# Antibody variants against a bacterial HTH cro/C1-type domain-containing protein

The target, a bacterial HTH cro/C1-type domain-containing protein: MRKVPYPHPGELLLEEFLKPIGITQYRLAKEIGVPQRRIGEIVTGTRAITVDTGLRLSRFFGMSEDFWIGLQMDYDATKAKDSLAKTLAKIKPWTLREVHSGTPASQSTEADGEDSASLEQLQTLQG

The starting antibody Fv, with heavy (H:) and light (L:) chains each numbered sequentially: VH: QVQLVQSGAEVKKPGASVKVSCKAFGYTSTRYKSHWVRQAPGQGLEWVGWIVFSRGYANYAQKFQGRVTMTRDTSISTAYMELSRLRSDDTAVYYCARAENDEPGLHIWGQGTMVTVSS VL: DIQMTQSPSSVSASVGDRVTIACRASESVFDVLNWYQQRPGKAPQLLIYAASTLQSGVPSRFSGSGSGTDFTLTINSLQPEDFATYYCQQILRPPVTFGGGTKLEIK

All structures, and all gains, losses and ties in binding, were computed rather than measured.

1. The first mutant combined H:Y32W with L:V32K. In the starting design, H:Tyr32 of CDR-H1 hydrogen-bonded through its backbone to target Glu16, and L:Val32 of CDR-L1 lay against target Ile21. The predicted consequence for complex formation was a loss. The mutant could not be placed reliably on the target, so its contacts were unknown. A charged lysine beside a nonpolar isoleucine may have been costly, although the larger tryptophan could also have contributed. The starting design remained the running best.

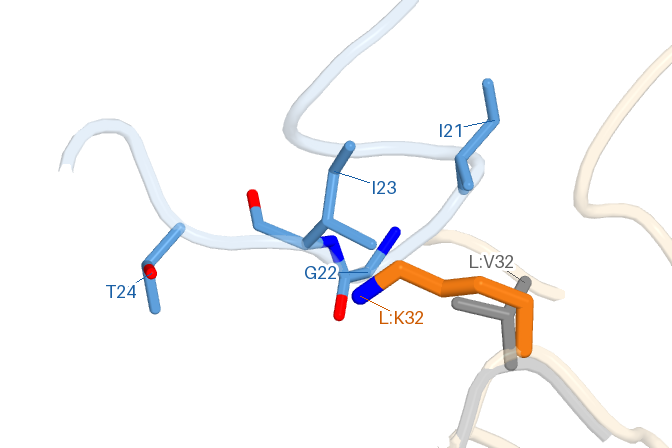
L:V32K laid onto the earlier pose, with the old side chain gray, the new one orange, and target Ile21, Gly22, Ile23 and Thr24 blue. These views use one predicted model apiece and draw its polar contacts as dashes; the text goes by what most predictions agree on, which may be fewer bonds.

2. H:S54K was paired with L:I91W. H:Ser54 of CDR-H2 only grazed target Leu12 and Glu16, while L:Ile91 of CDR-L3 rested on target Ile21. In this mutant, predicted recognition of the target was poorer than in the running best. No dependable bound structure emerged. Tryptophan may have been too bulky for the space beside Ile21, but its effect could not be separated from that of the lysine.

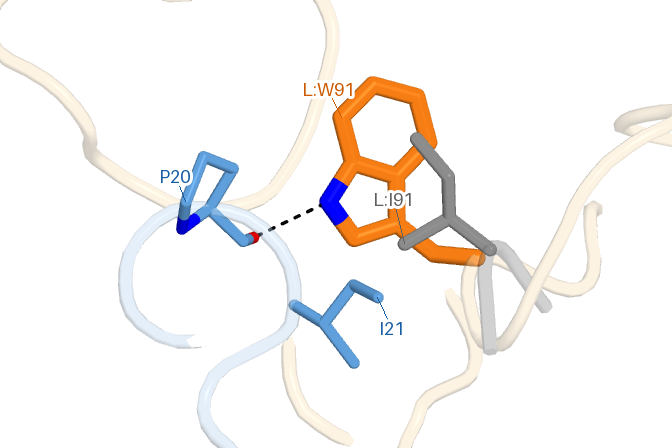
L:I91W beside target Pro20 and Ile21.

3. H:V52R and H:R55Y both altered CDR-H2. H:Val52 lightly touched target Leu12, Glu16 and Phe67, and H:Arg55 lay against target Tyr6 and Leu71. Modelled binding deteriorated relative to the running best, and the position of the antibody became uncertain. One possible cause was the placement of a long, charged arginine in a largely nonpolar spot that had held a small valine. Removing the arginine at H:55 may have mattered too.

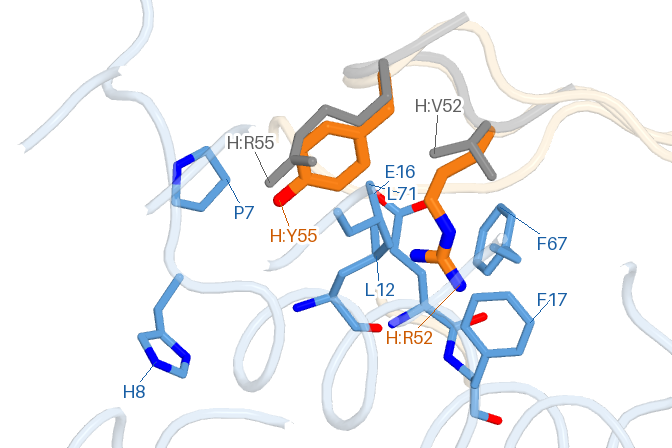
H:V52R and H:R55Y superimposed on the earlier pose, among target Leu12, Glu16, Phe17, Phe67 and Leu71.

4. H:P104F replaced a CDR-H3 proline that sat against target Gly22. With this substitution, the complex was expected to form less readily, and no trustworthy arrangement of the partners was found. Glycine allows a close approach to the backbone, which probably suited the compact proline ring better than a projecting phenyl group. Proline may also have held the loop in shape.

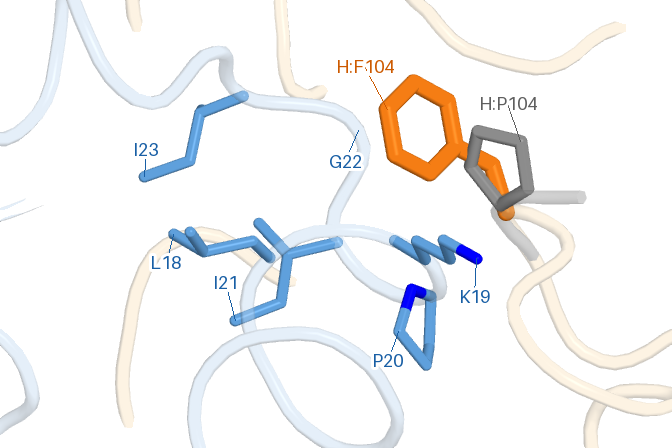
H:P104F laid onto the earlier pose, next to the target segment from Leu18 to Ile23.

5. H:T30S removed a methyl group from a CDR-H1 residue that only brushed target Glu16. The mutant was predicted to bind about as tightly as the running best. Serine kept the same marginal contact, while H:Arg55 lost its packing against target Leu71. The methyl group apparently contributed little at this edge of the interface, and the substitution was not carried forward.

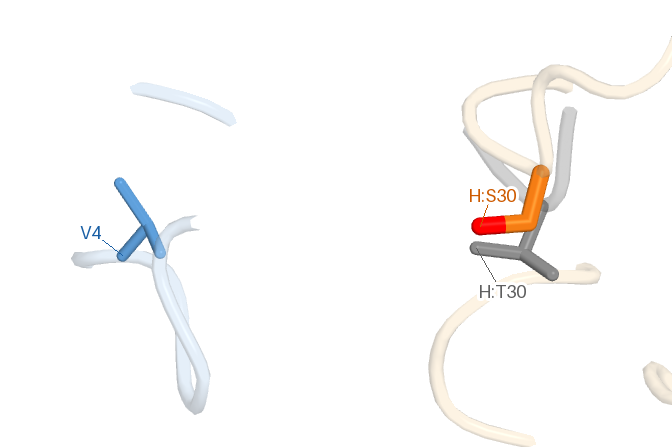
H:T30S shown with target Val4.

6. H:G105Y added an aromatic side chain to CDR-H3, where the glycine formed a backbone-to-backbone hydrogen bond with target Pro20. Computed binding went down, and the new contacts could not be assigned with confidence. The close backbone approach probably left little room for a tyrosine, or depended on a loop conformation that glycine adopts more easily.

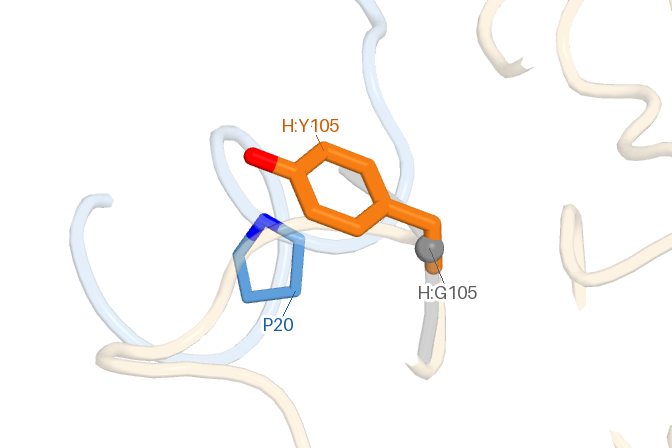
H:G105Y superimposed on the earlier pose, near target Pro20.

7. H:K33L exchanged a CDR-H1 lysine that hydrogen-bonded to the backbone of target Glu16. The predicted effect on complex formation was a large gain, and this mutant became the running best. Leucine packed against target Phe17 and Ile21. Nearby, H:Trp50 gained contacts with target Ile21 and Phe61, and H:Val52 with target Phe17, although L:Phe30 lost its contact with target Glu31 and L:Val32 its contact with Ile21. The likely explanation was that the lysine had held a charge against a hydrophobic patch, at a cost that one hydrogen bond could not repay. Leucine could cover that patch and let its neighbours close in.

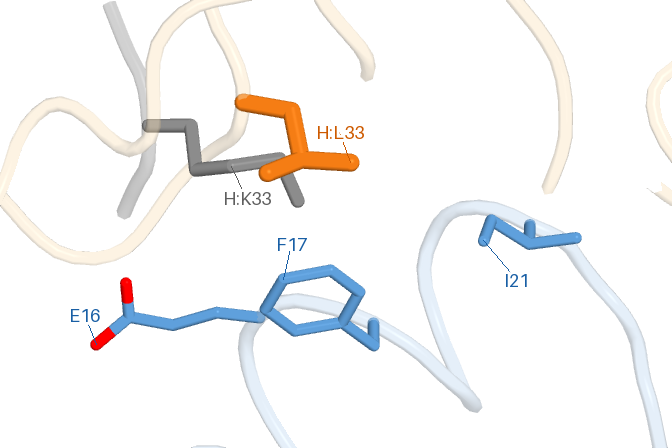
H:K33L with target Glu16, Phe17 and Ile21.

8. H:R55I was combined with H:E103M. In the running best, H:Arg55 hydrogen-bonded to target Tyr6 and lay against Tyr6, Leu12 and Leu71, whereas H:Glu103 of CDR-H3 scarcely reached target Lys19 and Pro20. Recognition of the target was predicted to be poorer, and neither substitution was kept. Isoleucine packed against target Pro7, Leu12 and Phe67, while methionine stayed as peripheral as the glutamate had been. Other contacts shifted in both directions, with H:Val52 losing target Phe67 and H:Tyr57 gaining a hydrogen bond to target Ser64. Loss of the arginine's reach and hydrogen bond was a plausible cause, though it was not tested alone.

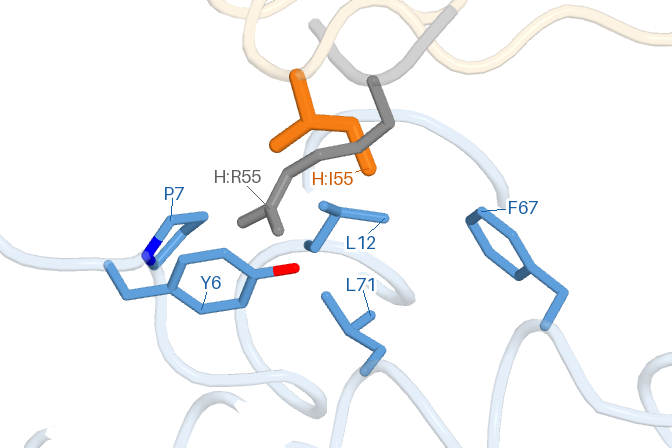
H:R55I among target Tyr6, Pro7, Leu12, Phe67 and Leu71.

9. H:L33V and H:N59L were introduced together. H:Leu33 covered target Phe17 and Ile21, and H:Asn59 of CDR-H2 hydrogen-bonded to the backbone of target Phe61 while touching Gly62. Modelled binding deteriorated sharply against the running best, leaving no reliable picture of the complex. Valine may have been too short to reach the hydrophobic patch, and a leucine side chain could not replace the asparagine's hydrogen bond. Either change, or both, could have been responsible.

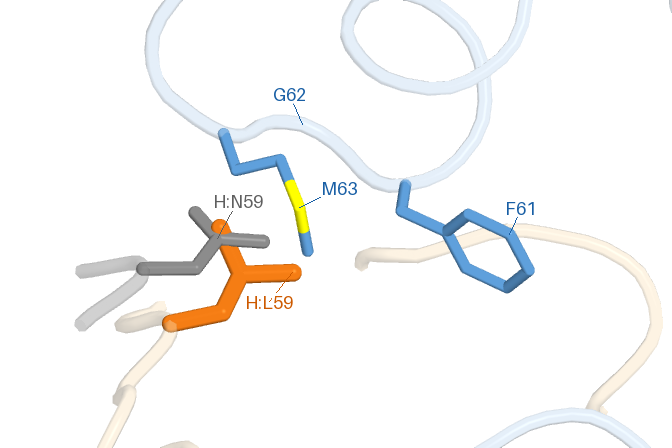
H:N59L beside target Phe61, Gly62 and Met63.

10. H:Y57A cut back a CDR-H2 tyrosine that, in the running best, rested on target Phe67. After this substitution, the complex was expected to form more readily, and the mutant became the running best. Alanine still touched Phe67, and no other contact changed, so the contacts did not explain the gain. Perhaps the small side chain provided the useful packing with less crowding.

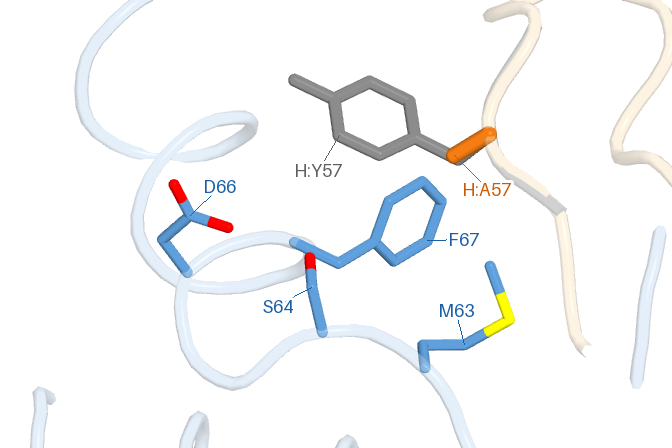
H:Y57A with target Met63, Ser64, Asp66 and Phe67.

11. L:I91M and L:L92M changed adjacent CDR-L3 residues. L:Ile91 touched target Ile21, and L:Leu92 lay against target Ile23 and Arg27. The mutant was predicted to bind more tightly than the running best, and both substitutions were carried forward. L:Met91 kept the Ile21 contact, while L:Met92 retained the leucine's partners and added target Glu31 and Phe60. L:Val32 also regained Ile21. Flexible, unbranched side chains probably followed this surface better than branched ones, although neither methionine could be credited individually.

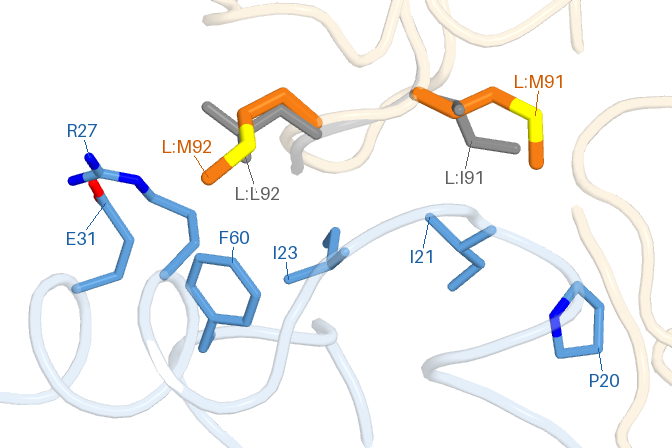
L:I91M and L:L92M with target Pro20, Ile21, Ile23, Arg27, Glu31 and Phe60.

12. H:N59I was paired with L:R93M. H:Asn59 hydrogen-bonded to the backbone of target Phe61 and touched Gly62, while L:Arg93 of CDR-L3 formed a salt bridge with target Glu31 and leaned on Phe60. Computed binding fell below that of the running best. Isoleucine packed against target Met63, methionine barely reached Glu31 and Phe60, and H:Trp50 lost its contacts with target Phe61 and Met63. Two polar interactions had apparently been given up for little nonpolar contact in return, with the share of each unresolved.

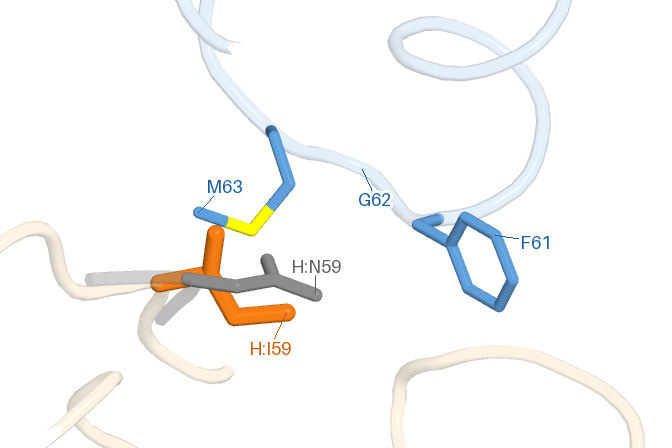
H:N59I next to target Phe61, Gly62 and Met63.

13. L:R93K put a different positive side chain where arginine paired with target Glu31 and touched Phe60. It made no appreciable difference to predicted complex formation, and the running best was retained. Lysine preserved both the salt bridge and the packing, although L:Met92 lost its own contact with Phe60. Either long, basic residue seemed able to serve here.

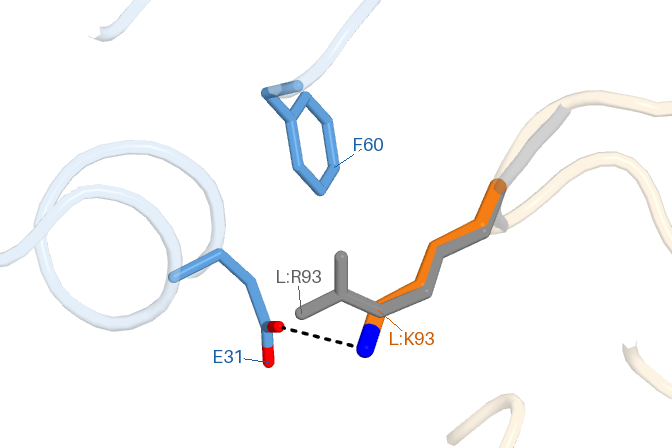
L:R93K with target Glu31 and Phe60.

14. H:R31S shortened a CDR-H1 residue that packed against target Glu11 and Glu16 and formed salt bridges with both. In this mutant, modelled recognition was about equal to that of the running best, which stayed unchanged. Serine touched and hydrogen-bonded to Glu16 alone. The salt bridges probably offered little net benefit, as often happens where water competes for charged groups.

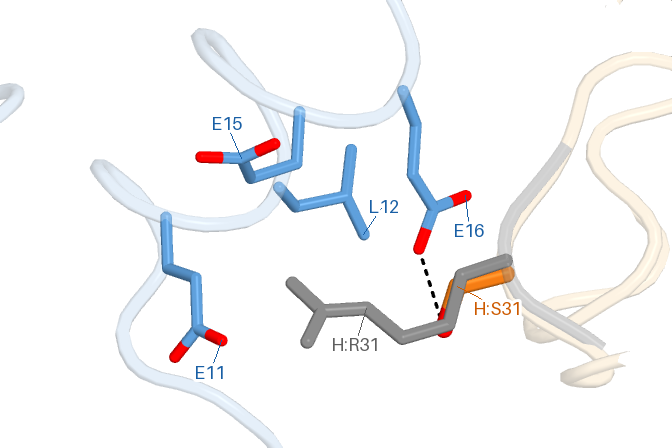
H:R31S near target Glu11, Leu12, Glu15 and Glu16.

15. L:R93Y placed an aromatic residue where arginine formed its salt bridge with target Glu31 and rested on Phe60. Predicted binding held steady, and the substitution was not adopted. Tyrosine hydrogen-bonded to Glu31 and packed against both Glu31 and Phe60, while L:Val32 lost a contact with target Ile23. Taken with the lysine and methionine mutants, this suggested that the position benefited from a sizeable side chain with a polar tip, which did not have to be charged.

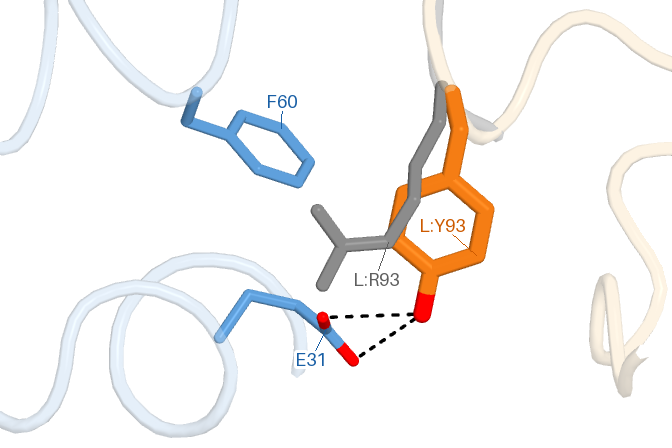
L:R93Y beside target Glu31 and Phe60.

The best design overall was mutant 11, which carried H:K33L, H:Y57A, L:I91M and L:L92M. It was predicted to bind far better than the starting antibody, and its interface was modelled with confidence.

Its sequence was: VH: QVQLVQSGAEVKKPGASVKVSCKAFGYTSTRYLSHWVRQAPGQGLEWVGWIVFSRGAANYAQKFQGRVTMTRDTSISTAYMELSRLRSDDTAVYYCARAENDEPGLHIWGQGTMVTVSS VL: DIQMTQSPSSVSASVGDRVTIACRASESVFDVLNWYQQRPGKAPQLLIYAASTLQSGVPSRFSGSGSGTDFTLTINSLQPEDFATYYCQQMMRPPVTFGGGTKLEIK

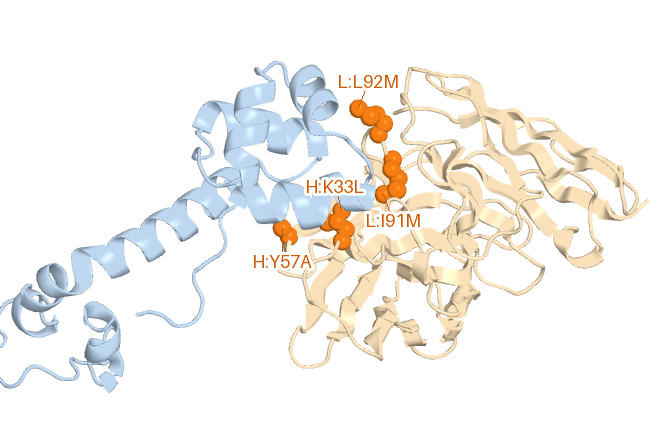
The final complex, with the target pale blue, the antibody pale orange and the side chains that differ from the start as orange spheres.

The predictions chiefly favored nonpolar coverage of the target surface formed by Phe17, Ile21, Ile23, Phe60, Phe61, Met63 and Phe67. Leucine at H:33 gave the largest gain, alongside H:Trp50 and H:Val52. The methionine pair at L:91 and L:92 extended the coverage with L:Val32, and a small alanine was preferred to tyrosine at H:57. Around this core, the favored design kept H:Arg55 hydrogen-bonded to target Tyr6, H:Asn59 hydrogen-bonded to the backbone of target Phe61, and the compact H:Pro104 and H:Gly105 against target Gly22 and Pro20. Arginine, lysine and tyrosine all served at L:93, and serine was tolerated at H:30 and H:31.

The predictions argued against lysine at H:33 and against large aromatic residues at H:104 and H:105. Less certainly, because the evidence came from paired substitutions, they also disfavored adding charge or much bulk at L:32, L:91 and H:52, shortening H:Leu33, and replacing the polar contacts at H:55, H:59 and L:93 with purely nonpolar side chains.